Q: The target is an arrestin-like N-terminal domain-containing protein from Posidoniimonas.

Target sequence: MTQLSSNPTAPLEPDVVIRFADSRRELDAGETLSASVSVLNADQLECRSAEVSVVWRTVGKGDEDLEVHFFERLLGDAAAFAEPYLIEATLPDSPLSYDGVSVKICWSVRLRLSLGGYRTHVTEAPFRLGAVGAPQAKAPA

Starting minibinder: MEEKLFDGDFPSLASLIRFIMSKFPDYNILDIEPIEEDDDVSVYRVILANDDGEPVYDIIIRRRR

The two are predicted to dock like this:
């Protein structure tokens, strides 16, 4: 069914899905992270470029800083997201994820979309970077 | 534990963490907490552990903005 009119007064929000291999969100230091990035409504968006990254940041009172471990910029056909975009990034030995009272170290896979109308969109999918052989989430999950 | 003291210009907490990890590459953060915070300076205590989880270093590090 073809819709006759388009109305730009209500811009669509990107529908982003970031999936980790085997649905693992707890990864070991030095392991290769494998993930896919999908933009399910990409054909309804004016996506001009995208940046996929693996980042860590500190979280605390008044300070949030981001460090980039892995980065790819997508242009042209790759930024159309006709297919999921696959990434692989070897994770470093440090810093490990840390969940303290005053300070947190948080890892994520991050997508930044540059859209028409000078709009940007960011989605992050968190994961935990732990010491080699750290326990995985199991039953009773 | 072995005590260490550092003082430096760290534009971000993440840069402070990178510095510590570069100095102690075979260790991981067991604990990190601010122990003093002023307008221009923050002081952190960082405990580093070895691969067995045993605390080895007790670090006091002064962060100037």
């Amino acid at each position: 069914m073809t819709q006759l009119s388009s109305n730009p007064t209500a811009p669509l929000e990107p529908d982003v899905v970031i999936r980790f291999a085997d649905s693992r969100r707890e990864l070991d230091a030095g392991e290769t992270l494998s993930a896919s990035v999908s933009v399910l409504n990409a054909d309804q968006l004016e996506c001009r470029s995208a940046e996929v990254s693996v980042v860590w940041r500190t979280v605390g009172k008044g300070d949030e800083d981001l460090e980039v471990h892995f980065f790819e910029r997508l242009l042209g056909d790759a930024a159309a997201f006709a297919e999921p975009y696959l990434i692989e990034a070897t994770l470093p030995d440090s810093p490990l994820s840390y969940d303290g009272v005053s300070v947190k170290i948080c890892w994520s896979v991050r997508l930044r979309l540059s859209l028409g109308g000078y709009r940007t969109h960011v989605t992050e999918a968190p994961f935990r970077l732990g010491a080699v052989g750290a326990p995985q989430a199991k039953a009773p999950a | 534990m072995e005590e260490k003291l550092f003082d430096g210009d760290f534009p971000s907490l993440a840069s402070l963490i990178r510095f510590i990890m570069s100095k102690f590459p075979d260790y991981n953060i067991l604990d990190i907490e601010p122990i003093e915070e002023d307008d221009d300076v923050s002081v952190y205590r960082v405990i580093l552990a070895n691969d067995d989880g045993e605390p080895v270093y007790d670090i006091i590090i002064r962060r100037r903005r």

A: All structures and binding outcomes here are computed predictions rather than measurements.

Q: What does R18Y+M21F+L30K do to the starting design?

A: The predicted effect is strongly negative. On the binder's helix, Tyr18 still lies against the target's Trp56 and Glu67, but Arg18's salt bridge to Glu67 becomes a hydrogen bond. Phe21 adds target Pro95 to the existing Ser94 contact, while position 30 only grazes target Tyr98 either way. Losing the charge pair is a plausible cost, though no edit is isolated.

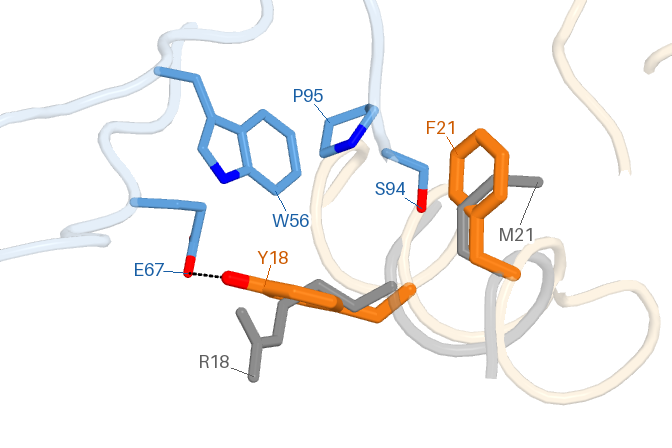
R18Y and M21F beside target Trp56, Glu67, Ser94 and Pro95, with old side chains gray, new ones orange and target residues blue. Only one of the repeated predictions is pictured each time, with dashes for its possible hydrogen bonds; the text goes by what most predictions agree on, which may be fewer bonds.

Q: And M21R+I29F+L30I?

A: This mutant has a large negative predicted effect and cannot be placed reliably on the target. Binder Met21 had rested against target Ser94, and Ile29, on the second strand, against target Tyr98. A charge or a bulky ring may fit these spots poorly, but there are no new contacts to check.

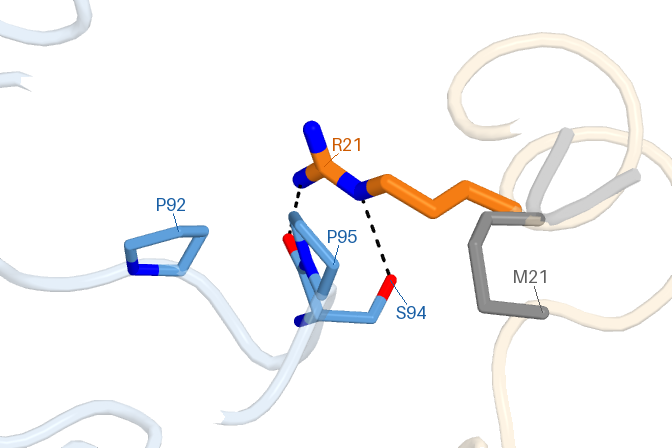
M21R with target Pro92, Ser94 and Pro95.

Q: What about A14S+D31S+E37D?

A: The predicted effect is positive, and this mutant becomes the baseline. Binder Ser14 keeps alanine's contacts with target Trp56 and Glu67, and its small hydroxyl adds hydrogen bonds to Asp65 and Glu67. Binder Asp37 forms a salt bridge with target Lys61, where glutamate had no lasting contact. Ser31 touches target Tyr98 without aspartate's hydrogen bond, and binder Glu33 now bonds to that tyrosine. The added polar pairings probably help together.

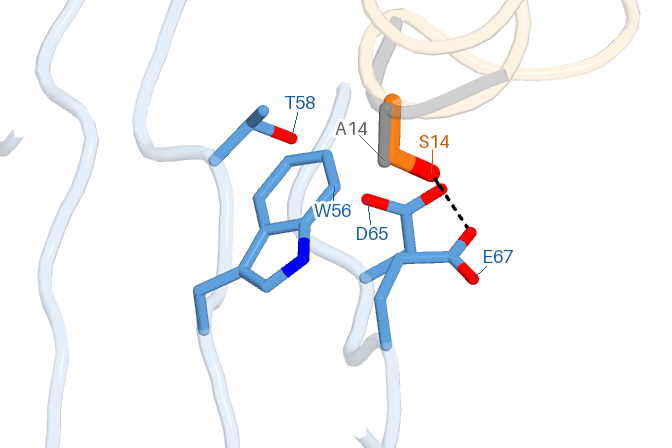
A14S with target Trp56, Thr58, Asp65 and Glu67.

Q: How does I17L+I29F+L30Q compare with that baseline?

A: Its predicted effect is sharply negative. Binder Leu17 keeps target Trp56 and Ile105 but loses Pro95, which Phe29 and Met21 now touch. Gln30 stays marginal, and binder Glu33 loses its hydrogen bonds to the target. Leucine's different branching or the larger ring may unsettle the fit on this hydrophobic patch.

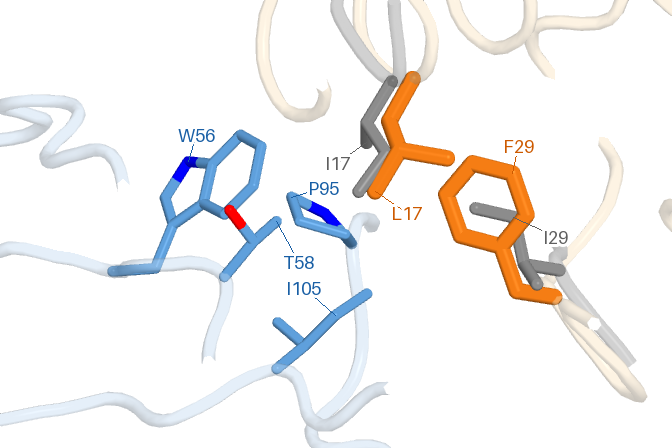
I17L and I29F with target Trp56, Thr58, Pro95 and Ile105.

Q: What happens with L13I+L30I+R65K?

A: The predicted effect is negative. Binder Leu13 spans target Thr58 and Val103; Ile13 loses Val103, although it gains a backbone hydrogen bond to target Asp63. Binder positions 30 and 65 have little contact before or after, so the lost hydrophobic contact is the likeliest cause.

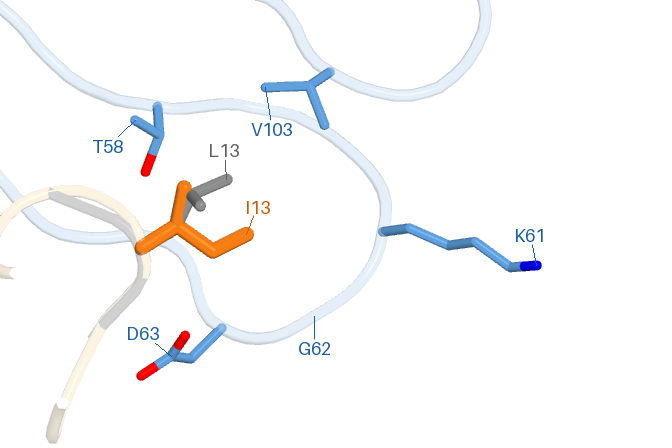
L13I with target Thr58, Lys61, Asp63 and Val103.

Q: And L13E+R18N+P34T?

A: Here the predicted effect is heavily negative. Binder Glu13 hydrogen-bonds to target Thr58 but gives up Val103, and Asn18 offers target Glu67 a hydrogen bond in place of the salt bridge. Thr34 makes a backbone hydrogen bond to target Ser102, while binder Ser14 and Glu33 lose bonds. The new polar contacts apparently cannot replace what is lost.

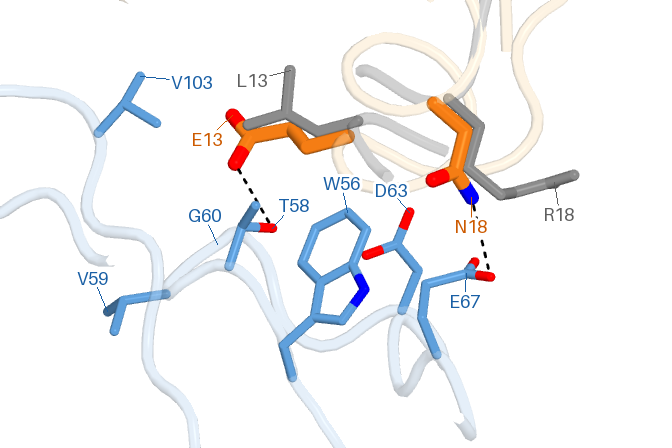
L13E and R18N with target Trp56, Thr58, Glu67 and Val103.

Q: What comes of S14M+E33Y+D37S?

A: A strongly negative predicted effect, with no trustworthy model of the complex. The edits remove the binder's Ser14 hydroxyl beside target Asp65 and Glu67, its Glu33 carboxylate near target Tyr98, and its Asp37 charge opposite target Lys61. Methionine may also be too large for serine's place.

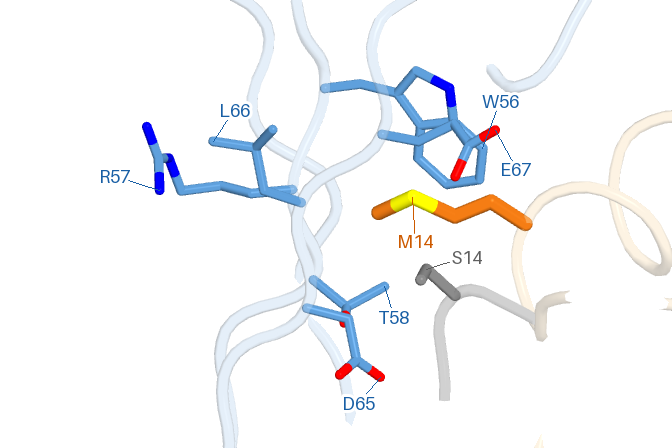
S14M with target Trp56, Thr58, Asp65 and Glu67.

Q: How does S12T+I17V+I20L fare?

A: The predicted effect is positive, so these edits join the baseline. Binder Val17 is smaller than isoleucine yet still meets target Trp56, Pro95 and Ile105. Thr12, in the preceding loop, touches target Asp65 without serine's hydrogen bond, and position 20 makes no stable target contact. Binder Ser14 gains a backbone hydrogen bond to target Thr58, and Met21 reaches target Pro95, suggesting that the helix sits more snugly.

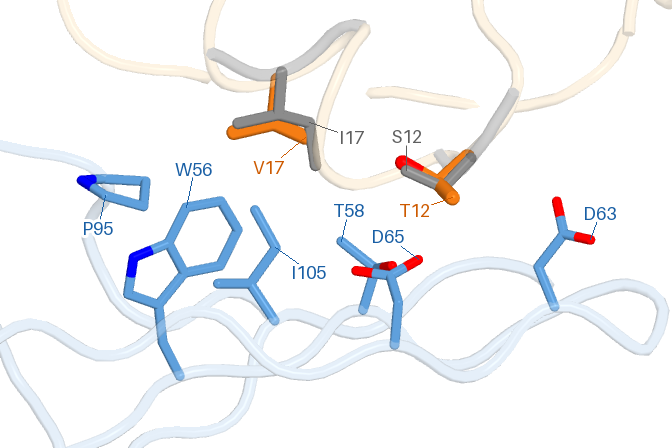
I17V and S12T with target Trp56, Asp65, Pro95 and Ile105.

Q: What about K4R+M21Q+I32M?

A: This mutant's predicted effect is negative. Binder Gln21 hydrogen-bonds to target Ser94 but loses methionine's packing against Ser94 and Pro95. Met32 keeps the backbone hydrogen bond and packing with target Tyr98, yet misses Val103 here. Position 4 stays out of contact. Either loss of nonpolar contact could matter.

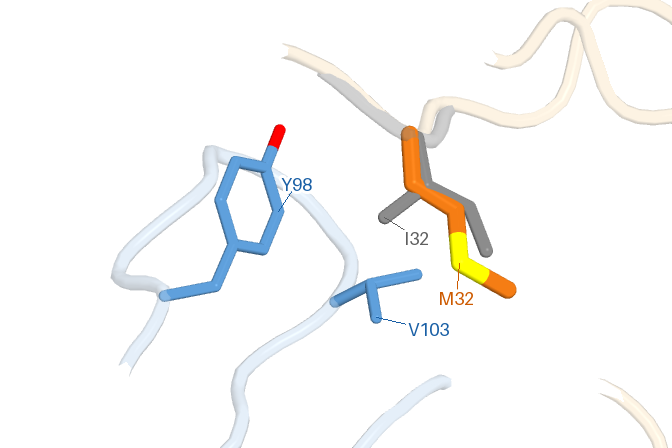
I32M with target Tyr98 and Val103.

Q: And R18K+I32N+E33A?

A: The predicted effect is severely negative, and the binder's placement becomes uncertain. Lys18 keeps the charge but lacks arginine's broad, flat group for target Trp56 and Glu67. Asn32 puts a polar amide where isoleucine covered target Tyr98 and Val103. Binder Glu33 has no persistent contact in this baseline, so the other edits are more suspect.

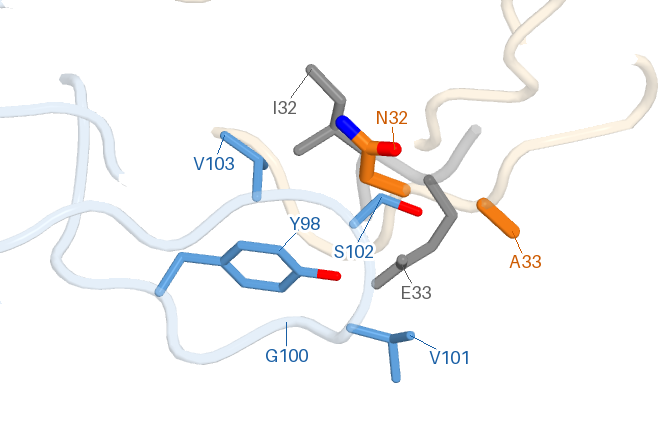
I32N and E33A with target Tyr98, Ser102 and Val103.

Q: What does I29Y+E33L+D37E do?

A: Its predicted effect is strongly negative, with no dependable binding arrangement. Binder Ile29 had only brushed target Tyr98 and Ile105, and tyrosine may crowd that space. Leu33 replaces a residue without steady contacts, while Glu37 lengthens the partner of target Lys61. The cause remains unresolved.

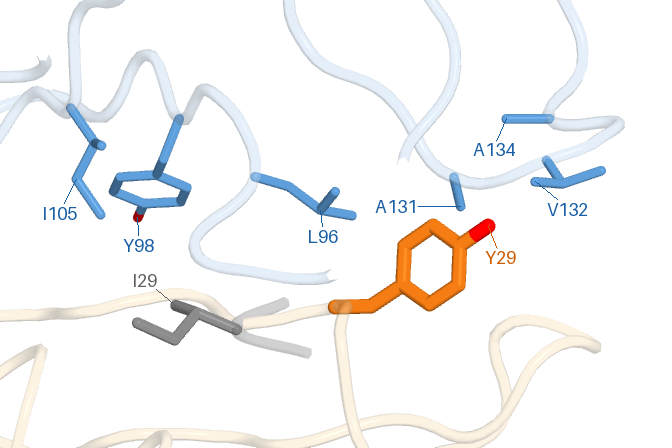
I29Y laid onto the earlier design's pose, with target Leu96, Tyr98 and Ile105.

Q: How about S14A+P34G+R63F?

A: The predicted effect is large and negative. Binder Ala14 retains the backbone bond to target Thr58 but loses the hydroxyl's bonds to Asp65 and Glu67. Binder Phe63, on the last strand, abandons the salt bridge with target Asp63. Gly34 trades proline's packing against target Ser102 for a backbone hydrogen bond. Losing partners for the target's acidic side chains probably hurts.

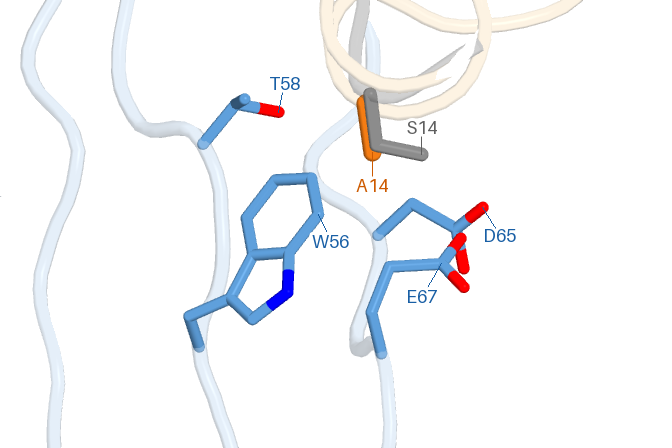
S14A with target Trp56, Thr58, Asp65 and Glu67.

Q: And E33W+D37E+R65S?

A: The predicted effect is roughly neutral, and the baseline stays. Binder Trp33 finds target Val101, Ala139 and Pro140, while Glu37 touches target Lys61 and hydrogen-bonds to Ser102 instead of forming the salt bridge. Binder Ser65 loses only faint contacts. The binder shifts, gaining hydrogen bonds from Thr12 and Ser14 but losing Ser14's bond to target Glu67 and Arg63's bridge to target Asp63. Gains and losses seem to cancel.

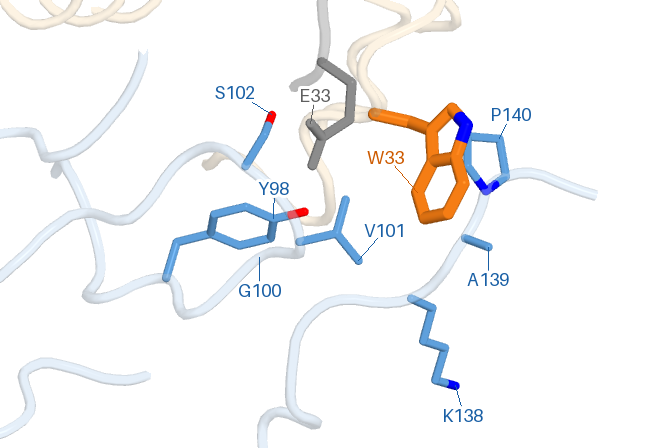
E33W with target Val101, Ala139 and Pro140.

Q: What happens with T12A+N28M+R65A?

A: The predicted effect is steeply negative. Binder Ala12 still touches target Asp65, Met28 touches target Leu96 as asparagine did, and binder Ala65 loses only glancing contacts. The contacts do not explain so large a drop.

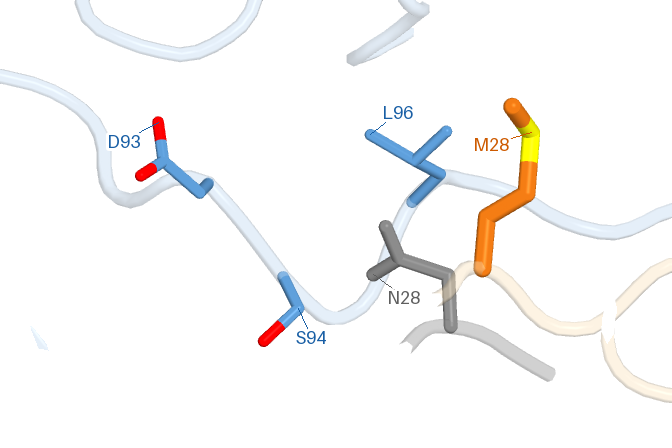
N28M with target Asp93, Ser94 and Leu96.

Q: What about I32M+P34L+A49M?

A: The predicted effect is positive, and the baseline takes all three edits. Binder Met32 keeps the backbone bond to target Tyr98 and this time covers both Tyr98 and Val103. Leu34 makes a backbone hydrogen bond to target Ser102, and Met49 just reaches target Leu96. Binder Asn28 gains hydrogen bonds to the backbone of target Asp93 and Leu96, plus contact with Ser94. The second strand seems better seated, but no single edit earns the credit: Met32, and the Ser102 bond, also appeared in losing mutants.

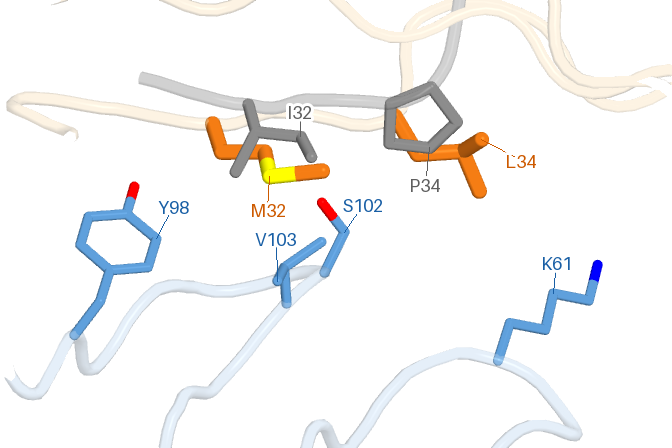
I32M and P34L with target Tyr98, Ser102 and Val103.

Q: How does V17Y+R18H+P55V do?

A: Strongly negative is the predicted effect, and no credible complex emerges. Tyrosine may overfill binder Val17's place among target Trp56, Pro95 and Ile105. His18 is shorter than arginine and mostly uncharged, making it a doubtful partner for target Glu67. Binder Pro55 had no regular contact to lose.

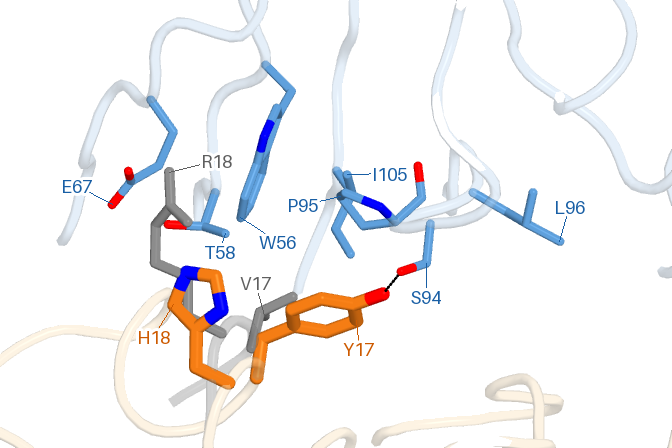
V17Y and R18H with target Trp56, Glu67, Pro95 and Ile105.

Q: And L13M+M21K+S31E?

A: The predicted effect is deeply negative. Binder Met13 preserves leucine's contacts with target Thr58 and Val103, and position 31 only skims target Tyr98 either way. Lys21 hydrogen-bonds to the backbone of target Ser94 but loses Pro95, as glutamine did. Binder Ser14 also loses its backbone bond to target Thr58, hinting at a less well seated helix.

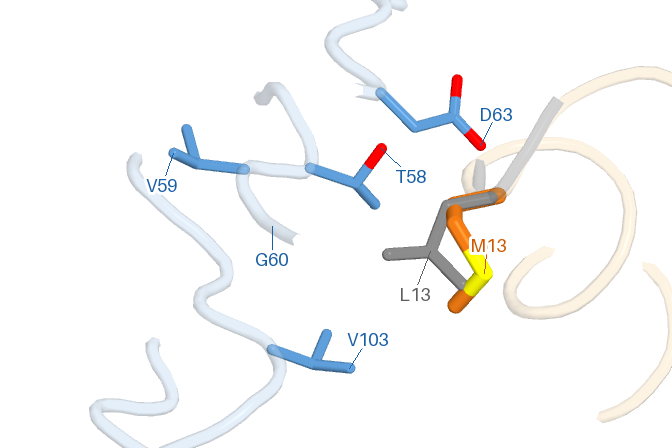
L13M with target Thr58, Asp63 and Val103.

Q: Which design is best overall?

A: The one carrying S12T+A14S+I17V+I20L+D31S+I32M+P34L+E37D+A49M. Its predicted effect relative to the start is strongly positive, and its interface is modelled with confidence.

Final sequence: MEEKLFDGDFPTLSSLVRFLMSKFPDYNILSMELIEDDDDVSVYRVILMNDDGEPVYDIIIRRRR

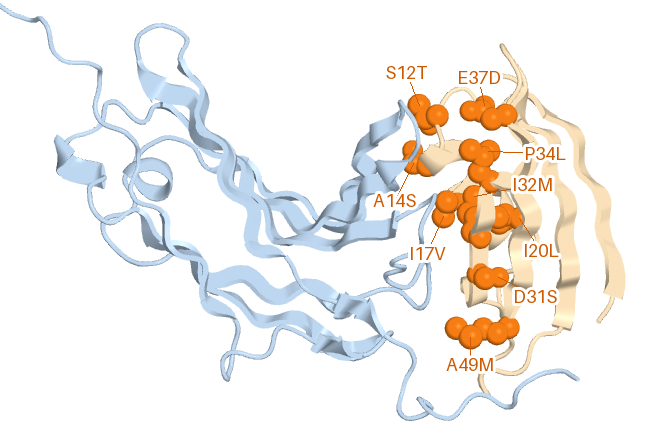
The final complex, with the target pale blue, the binder pale orange and side chains that differ from the start as orange spheres.

Q: What does this target want from a binder?

A: On the binder's helix, the predictions favor modest hydrophobic side chains: Leu13 against target Thr58 and Val103, Val17 among Trp56, Pro95 and Ile105, and Met21 over Ser94 and Pro95. The target's acidic residues suit polar partners, with binder Thr12 and Ser14 at Asp65, Ser14 and Arg18 at Glu67, and Arg63 at Asp63.

Along the binder's second strand, they favor Asn28 bonding to the target's backbone, Ile29 and a hydrophobic residue at 32 against target Tyr98, backbone hydrogen bonds from 32 and 34 to target Tyr98 and Ser102, and Asp37 opposite target Lys61.

They disfavor replacing binder Arg18, Leu13 or Ser14, aromatic rings at 17 or 29, and polar or charged residues at 21 or 32. Because every mutant combines edits, these are patterns across designs rather than isolated effects.